The surface this binder covers on its target is largely a greasy face of β-strand, rich in valine, proline and phenylalanine. Lysines, arginines and aspartates dot its edges, and loops and a helix flank it. The target is the reverse transcriptase RNase H-like domain-containing protein of the spider Araneus ventricosus. Nothing here has been measured in a laboratory: the structures are modelled, and each effect is judged by how a structure prediction model rates the interface.

Target sequence: MAKATLLYHPSVDAKLALVTDSRDFAMGGVLQEISSNGPKPLGFFPKKLSPTQCKYSTYDRELLAAYSAIQHFRHLLEARVFTLYVDHKPLIFAFKQKQGKATPRRLKQLDFISQFTTDIKCLPGKGNVVADTLSRICEIQFSSLSDLEL

Starting binder, 85 residues in three helices: SIAELQQEAMIFLAKQWFKRTSEAYKEGKEEYIDEISEAFREAMQKLYAKAQELIKNGGSEEEFKKARDEIYKEFYEKVSEILNR

Folding the sequences together gives this model.
Amino acid sequence: MAKATLLYHPSVDAKLALVTDSRDFAMGGVLQEISSNGPKPLGFFPKKLSPTQCKYSTYDRELLAAYSAIQHFRHLLEARVFTLYVDHKPLIFAFKQKQGKATPRRLKQLDFISQFTTDIKCLPGKGNVVADTLSRICEIQFSSLSDLEL
Amino acid sequence: SIAELQQEAMIFLAKQWFKRTSEAYKEGKEEYIDEISEAFREAMQKLYAKAQELIKNGGSEEEFKKARDEIYKEFYEKVSEILNR
Repeated sequence: MAKATLLYHPSVDAKLALVTDSRDFAMGGVLQEISSNGPKPLGFFPKKLSPTQCKYSTYDRELLAAYSAIQHFRHLLEARVFTLYVDHKPLIFAFKQKQGKATPRRLKQLDFISQFTTDIKCLPGKGNVVADTLSRICEIQFSSLSDLEL
Repeated sequence: SIAELQQEAMIFLAKQWFKRTSEAYKEGKEEYIDEISEAFREAMQKLYAKAQELIKNGGSEEEFKKARDEIYKEFYEKVSEILNR
């Protein structure tokens, strides 16, 4: 099982960003230091989903990804300001609303994340820029576009 | 701005890394996860370094986009090679 390695220790005053996502078979996170000169990658967290977790809804897999990535990077994130970026808008609203009917697992994971950050945003959309990039790559490589989903 | 273009490119690479990592786990290629992650890390570091260079030296957005596309090509070639072993 592969594990992301932290490449640099961030400065004490650095702003951090954690980008998380889940897919059909894995979840993960990318930790970044944000400076005036742009983002700098600090570490990667890849993790295979268990058979049970593969059956979670998209919402529950995205929540698990954020929860697990924060646990993985906990020693860097404790008592620090960071932004959590997720790619599932309903999850963002869950942090803003009372969860009267949520499962115990969802409540536990939402509460844990809220102890670390309330700055939770959706990943920016880049439809035209991404499509332009794919066109240039395909012209150069003669490769299939089926492996590049936006 | 160049900083905005770099942020967009970093997000694009992160999304591709999530996709490729999931594909590797699906196909039983877990042993290559570290190497795949290193390829993405190198691409992201090259983007950061190029953005720093161009901002410091007054470079243009078009210069960054050209470098970005070359870095994307290198990254795709390396990951494809790893996954096709």

In the starting model, helix 1 lies along the strands. Its Phe18 reaches the target's Val19, Thr20, Asp21, Gly28, Gly29 and Val30, while its Trp17 meets Val30, Phe44, Phe45 and Pro46. Helix 2 covers Phe44 and Pro39 to Pro41, and helix 3 rests against the target's helix near Thr133 and Ile137. Edit codes such as K19I always refer to the binder.

What follows from K19I together with D69S? Lys19 hydrogen-bonds to the backbone of the target's Asp147, and Asp69 forms a salt bridge with its Arg136.

The pair ranks far lower than the starting design, which stays the best design so far. The model no longer settles on a reliable docked arrangement, so no new contacts can be read. Both changes remove a polar or charged group that had a partner, a plausible cause, but the trial cannot divide the blame.

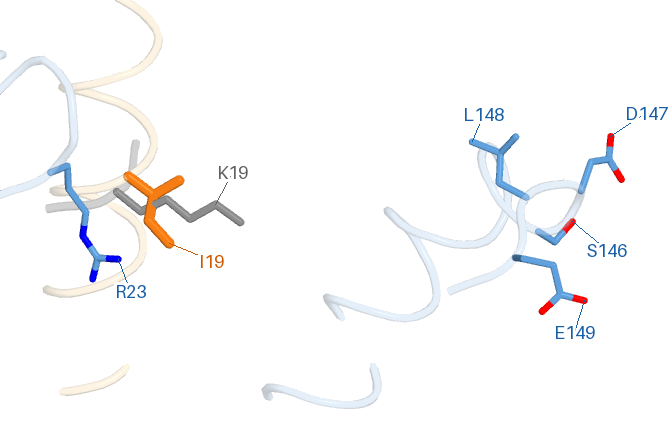
K19I in close-up, with the old side chain in gray, the new one in orange and the target's Arg23, Ser146, Asp147, Leu148 and Glu149 in blue. These views use one predicted model apiece and draw its polar contacts as dashes; a bond that most other predictions lack is treated as absent in the text.

Does E23D matter, when Glu23 on helix 1 has no lasting contact with the target?

Predicted binding is far weaker, and the change is dropped. Again the docking becomes uncertain. Aspartate keeps the negative charge and is only slightly shorter, and with no contact to lose, the interface offers no explanation.

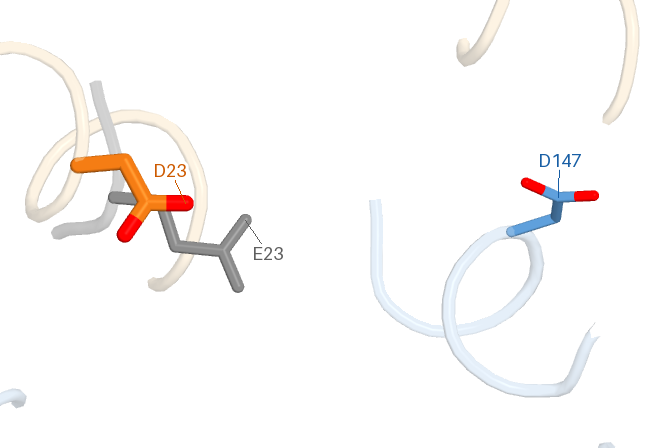
E23D in close-up, with the target's Asp147.

What do Y76H and E77R do together on helix 3? Tyr76 packs against the target's Leu148; Glu77 touches nothing steadily.

This variant is a far poorer predicted binder, so both changes are set aside. Its placement on the target cannot be trusted. E77R reverses a charge and Y76H trades a large ring for a smaller, more polar one, but which of them hurts is left open.

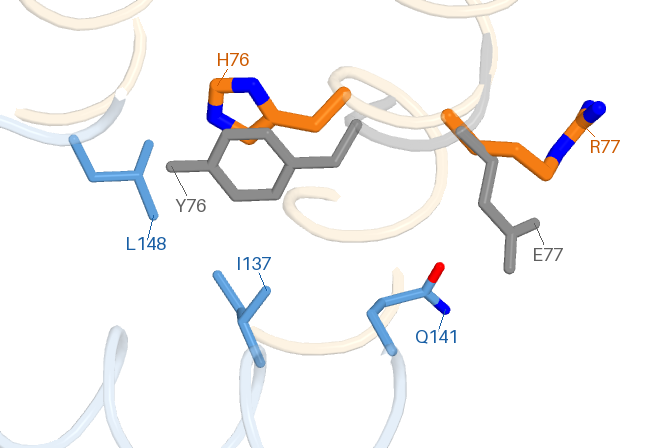
Y76H and E77R in close-up, laid onto the earlier design's pose, with the target's Ile137, Gln141 and Leu148.

How does helix 2 take F40P with Q52K? Phe40 packs on the target's Phe44, and Gln52 on its Asn37.

The ranking is essentially unchanged, and the best design so far stays as it was. Pro40 still meets Phe44 and Lys52 still meets Asn37, which fits the level result. Proline usually disturbs the middle of a helix, so this tolerance deserves caution.

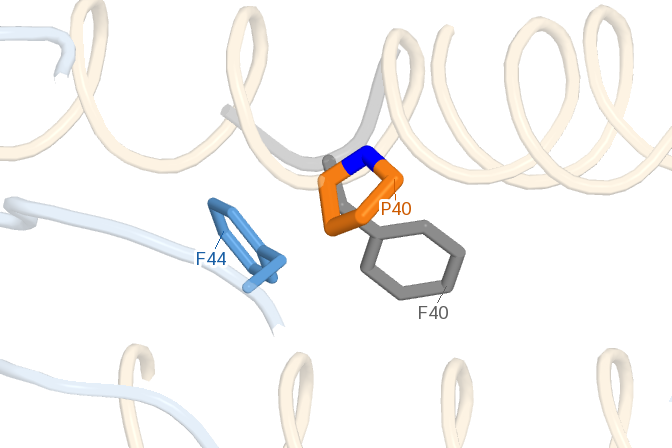
F40P in close-up, with the target's Phe44.

What if Q7F is combined with Y76H? Gln7 only grazes the target's Pro39, while Tyr76 packs on Leu148.

The pair ranks higher, and both changes are carried forward. Phe7 now packs on the target's Ile34, Pro39, Tyr85 and Pro124, whereas His76 merely skims Ile137 and Gln141. The likely gain is a nonpolar ring among greasy neighbors, though Y76H was not tried alone.

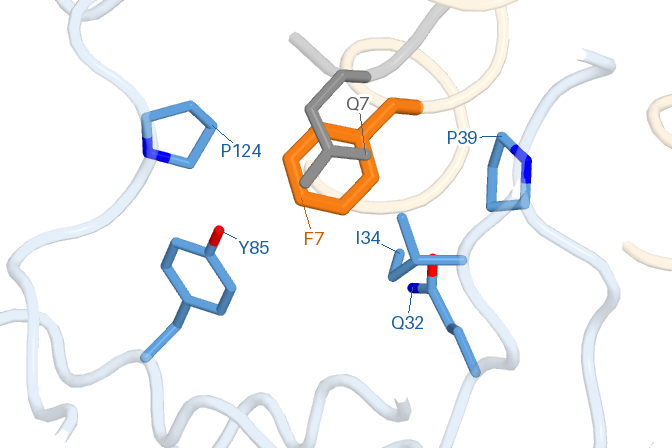
Q7F in close-up, with the target's Gln32, Ile34, Pro39, Tyr85 and Pro124.

Can S22T and Y48F be added? Ser22 packs on the target's Arg23 and its side chain hydrogen-bonds to the backbone of Phe25. Tyr48 packs on Tyr8, Pro39, Lys40 and Pro41.

Predicted binding is weaker, so neither is kept. Thr22 touches Arg23 and Phe25 without the hydrogen bond, and Phe48 loses Tyr8. A new salt bridge between the binder's Lys26 and the target's Asp24 does not make up the difference. The lost polar contact may contribute.

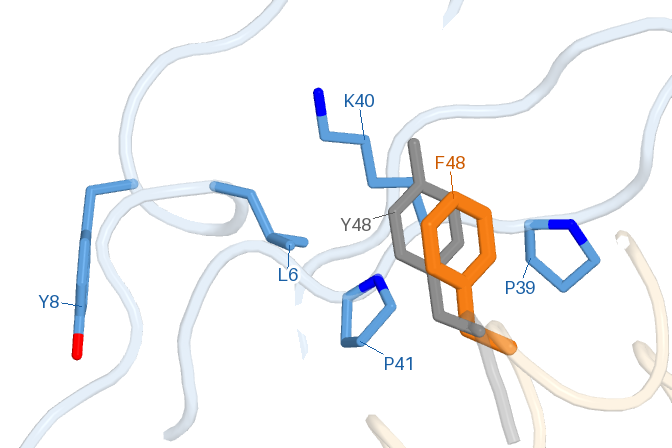
Y48F in close-up, with the target's Leu6, Tyr8, Pro39, Lys40 and Pro41.

What becomes of the design with F18H, K19D and F40K? In the current model Phe18 packs on the target's Asp21, Gly28 and Gly29, Lys19 brushes Arg23, and Phe40 packs on Val30 and Phe44.

It ranks far lower, and all three are rejected. Asp19 does gain a salt bridge with Arg23, but His18 loses Gly29 and Lys40 loses Val30. Polar groups replacing two nonpolar rings probably cost more than the new charge pair returns.

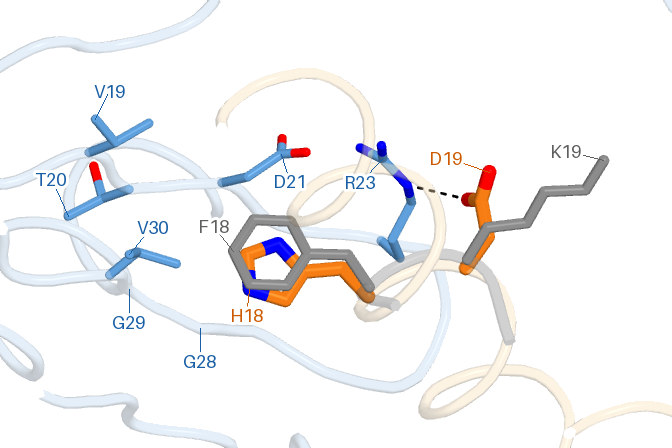
F18H and K19D in close-up, with the target's Val19, Thr20, Asp21, Arg23, Gly28, Gly29 and Val30.

Is F18Y, a single added hydroxyl, any gentler on Phe18 and its contacts with the target's Asp21, Gly28 and Gly29?

On its own, this change makes a far poorer predicted binder, and Phe18 stays. The modelled docking loses its certainty. Since tyrosine keeps the ring, the likely trouble is the extra polar group in a snug, mostly nonpolar site.

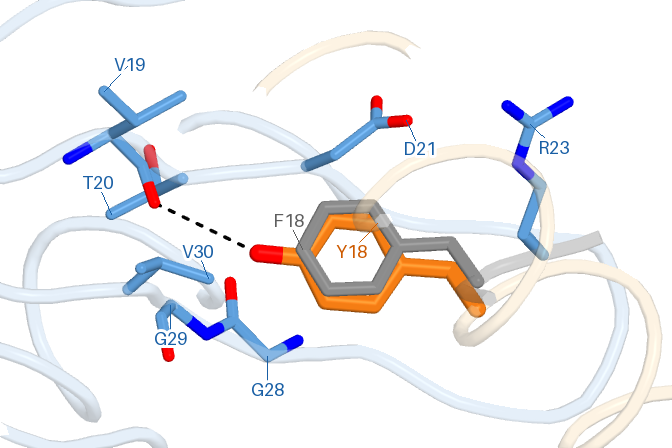
F18Y in close-up, with the target's Val19, Thr20, Asp21, Arg23, Gly28, Gly29 and Val30.

Would A3V help near the start of helix 1, where Ala3 lightly touches the target's Ser36, Asn37, Gly38 and Pro39?

It ranks lower, and Ala3 is retained. Val3 packs more firmly on Gly38, so the listed contacts do not account for the decline.

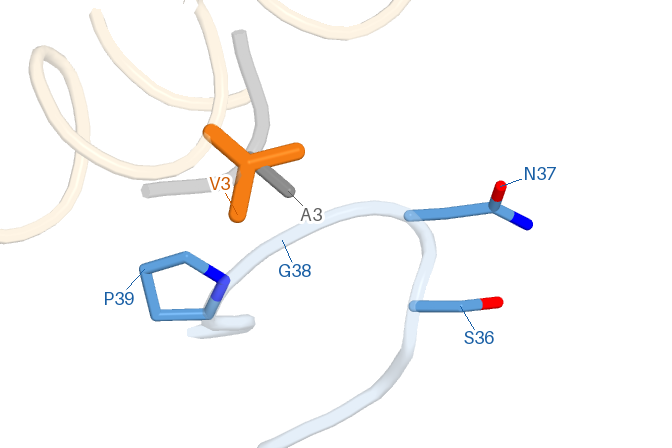
A3V in close-up, with the target's Ser36, Asn37, Gly38 and Pro39.

What do E30A and Y48W change on helix 2? Glu30 packs on the target's Lys48 and forms a salt bridge with it; Tyr48 touches Tyr8, Pro39, Lys40 and Pro41.

Predicted binding is far weaker, and the best design so far is untouched. Ala30 has no steady contact, and Trp48 keeps all but Tyr8. Losing the charge pair is a reasonable suspect, but the larger ring at 48 cannot be cleared.

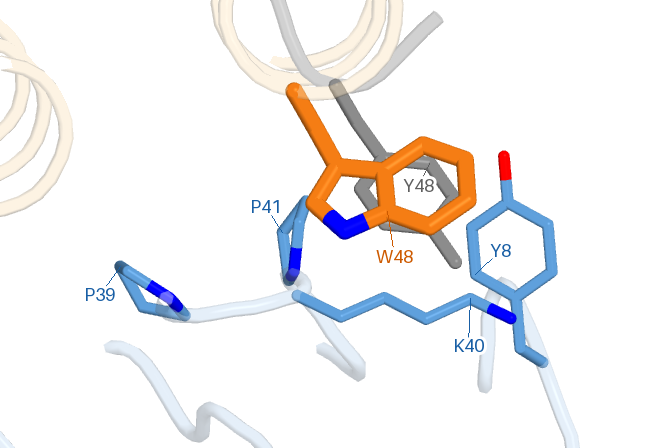
Y48W in close-up, with the target's Tyr8, Pro39, Lys40 and Pro41.

How do E8M, K15M and R68E fare together? Glu8 grazes the target's Val129. Lys15 packs on Leu123 and forms salt bridges with Asp21 and Asp87, though it also sits near Arg23. Arg68 lies close to the like-charged Arg136.

The trio is a far poorer predicted binder and goes no further. The binder shifts on the target, and none of the three new residues holds a steady contact. Uncharged Met15 cannot pair with the two aspartates, a probable part of the loss, but the shift blurs any finer reading.

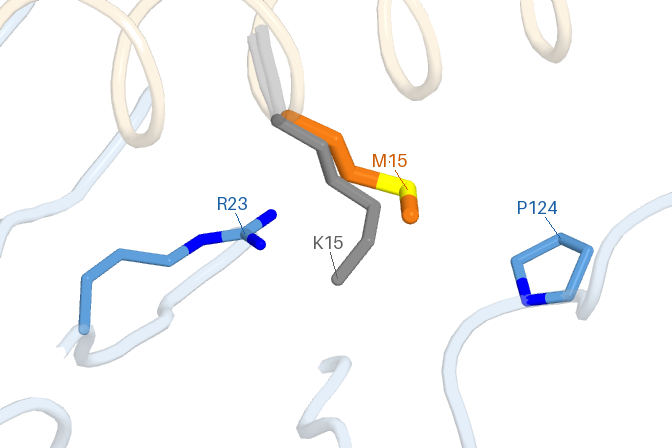
K15M in close-up, the old binder laid onto the new pose, with the target's Arg23 and Pro124.

What does Q45L do, given that Gln45 barely reaches the target's Leu7 and Tyr8?

This single change ranks higher and is carried forward. Leu45 packs on Tyr8, even as the binder's Phe12 lets go of Leu134. A nonpolar side chain probably suits this spot better than an amide with no polar partner.

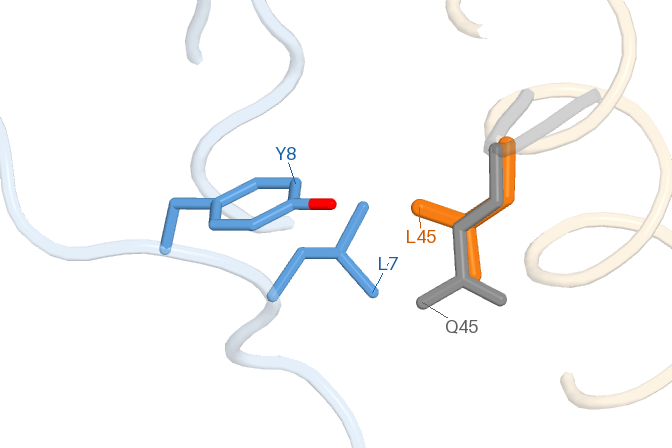
Q45L in close-up, with the target's Leu7 and Tyr8.

Next come E30D, F40L and F75Y. Glu30 packs on and pairs with the target's Lys48, Phe40 packs on Val30 and Phe44, and Phe75 has no steady contact. What is their joint effect?

Predicted binding is stronger, and all three join the best design so far. Asp30 keeps the salt bridge, Leu40 keeps Phe44 but not Val30, and Tyr75 still touches nothing. Elsewhere Phe18 regains Val19 and Thr20, while Leu45 and Tyr48 lose Tyr8. The fuller seating of Phe18 may help, but no one change earns the credit.

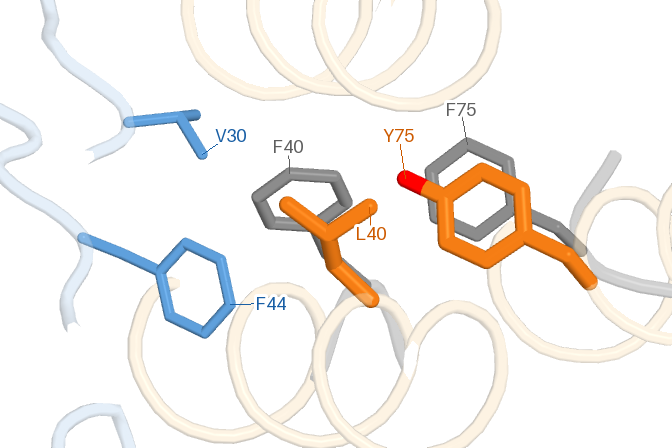
F40L and F75Y in close-up, with the target's Val30 and Phe44.

Does A3P matter now that Ala3 has no steady contact with the target?

The ranking barely moves, and Ala3 stays. Pro3 makes no steady contact either, consistent with the level result, and proline is often tolerated near a helix's start.

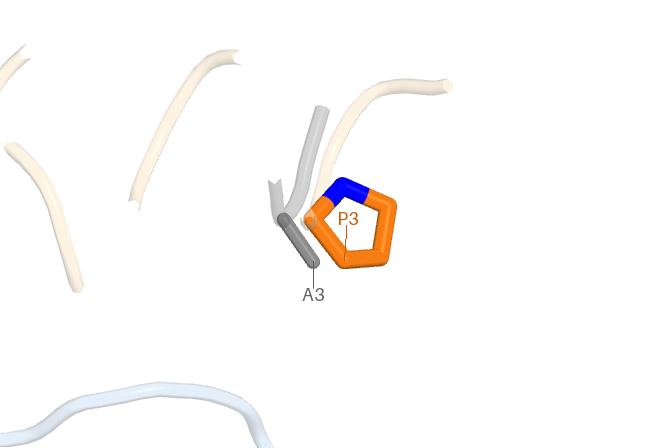
A3P in close-up, with no target residue near enough to be drawn.

And D69E, where Asp69 now only brushes the target's Arg136?

No real difference appears, so Asp69 remains. Glu69 has the same charge but no steady contact; little was there to lose.

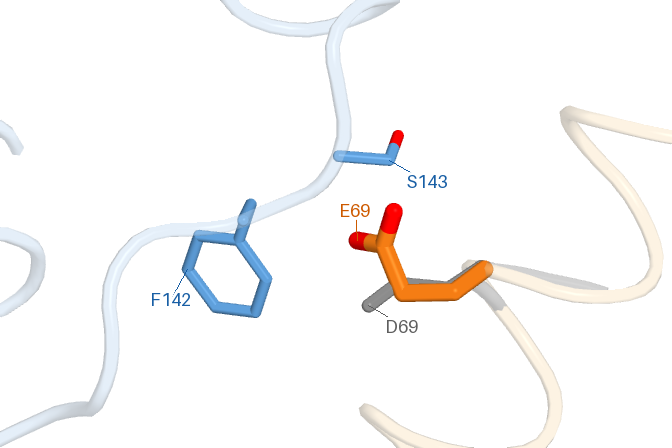
D69E in close-up, the old binder laid onto the new pose, with the target's Phe142 and Ser143.

What do S22V, E38T and Y72E bring? Ser22 packs on the target's Arg23 and hydrogen-bonds to the backbone of Phe25, Glu38 is free of the target, and Tyr72 packs on Thr133 and Ile137.

Together they rank far lower and are discarded. Glu72 wins a salt bridge with Arg136 but gives up Thr133 and Ile137. Val22 cannot make the side-chain hydrogen bond, and Phe18 loses Val19 and Thr20. One new charge pair evidently does not offset these combined losses.

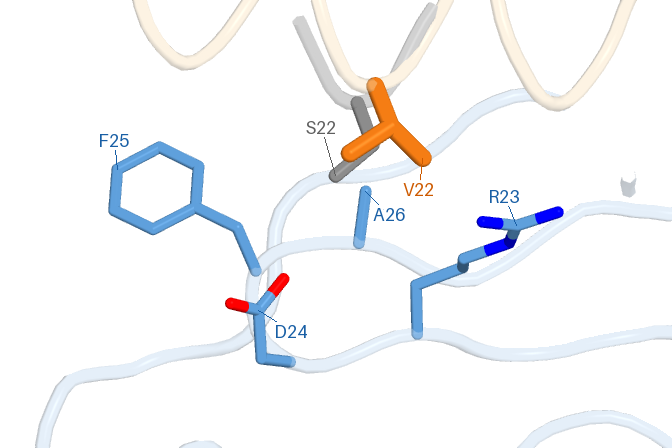
S22V in close-up, with the target's Arg23, Asp24, Phe25 and Ala26.

How about M10R, I11V and R41A? Met10 packs on the target's Gln32, Pro39, Lys40 and Pro41, Ile11 on Val19, Leu123 and Pro124, and Arg41 on Leu7 and Phe44.

The result is a far poorer predicted binder, and none is adopted. Arg10 keeps its packing and adds hydrogen bonds to Gln32 and the backbone of Pro39, and Ala41 keeps both neighbors. Val11, however, retains only Leu123. Its smaller side chain may be part of the problem, though the contacts hardly explain so large a drop.

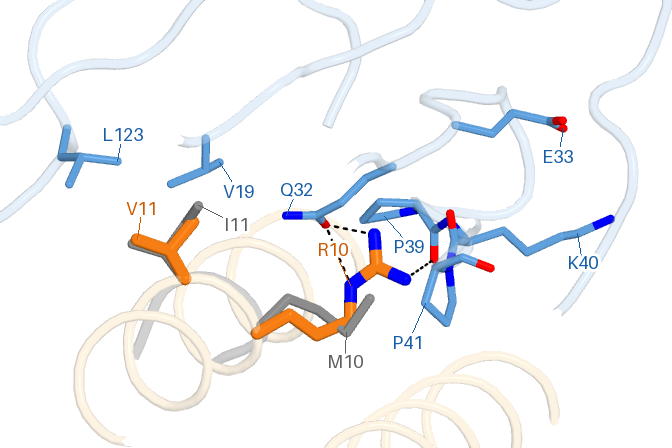
M10R and I11V in close-up, with the target's Val19, Gln32, Glu33, Pro39, Lys40, Pro41 and Leu123.

Could leucine serve in place of phenylalanine, as in F7L and F18L, tried with E38R? Phe7 packs on the target's Pro39, Tyr85 and Pro124; Phe18 on Val19, Thr20, Asp21, Gly28, Gly29 and Val30; Glu38 on nothing.

Predicted binding is weaker, and the best design so far stands. Leu7 keeps only Pro39. Leu18 holds Asp21 and Gly28 and finds new neighbors, including Arg23 and Ala26, but loses the other four. Leucine's smaller, non-aromatic side chain probably fills these sites less well.

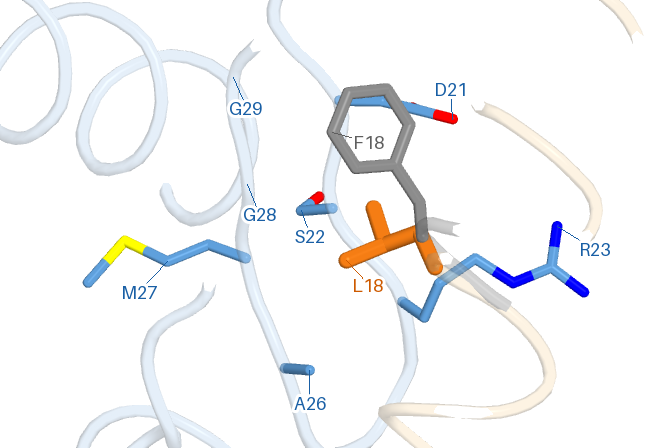
F18L in close-up, with the target's Asp21, Ser22, Arg23, Ala26, Met27, Gly28 and Gly29.

The overall best is therefore the design carrying Q7F, E30D, F40L, Q45L, F75Y and Y76H, which ranks far higher than the start.

Final binder: SIAELQFEAMIFLAKQWFKRTSEAYKEGKDEYIDEISEALREAMLKLYAKAQELIKNGGSEEEFKKARDEIYKEYHEKVSEILNR

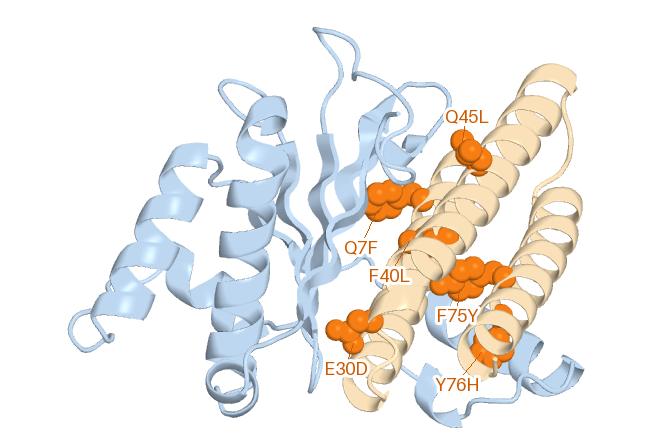
The whole final complex, with the target in pale blue, the binder in pale orange and the side chains that differ from the start as orange spheres.

What, then, does this target want from a binder? The predictions favor a nonpolar aromatic ring at position 18, against the strands around Asp21 and Gly28. Tyrosine alone does large harm there, and histidine and leucine appear only in losing sets. Phenylalanine also looks well suited to position 7, beside Pro39, Tyr85 and Pro124, though it was never tested alone. At 45, leucine is clearly preferred to glutamine. Position 40, facing Phe44, is more forgiving: leucine arrives in a winning set and proline changes little, while lysine sits in a losing one.

Charge seems to matter at the edges. An acid at 30 can pair with Lys48, and a lysine at 15 with Asp87. Ser22, with its hydrogen bond to the backbone of Phe25, and Tyr48 and Tyr72, with their packing, look worth keeping, although their replacements were tried only in company.

What the predictions advise against is polar groups in the Phe18 site, trading broad packing for a single new salt bridge, and assuming that more contact means better binding, as A3V shows. Nor is a residue free to change because it touches nothing: E23D carries a large, unexplained penalty.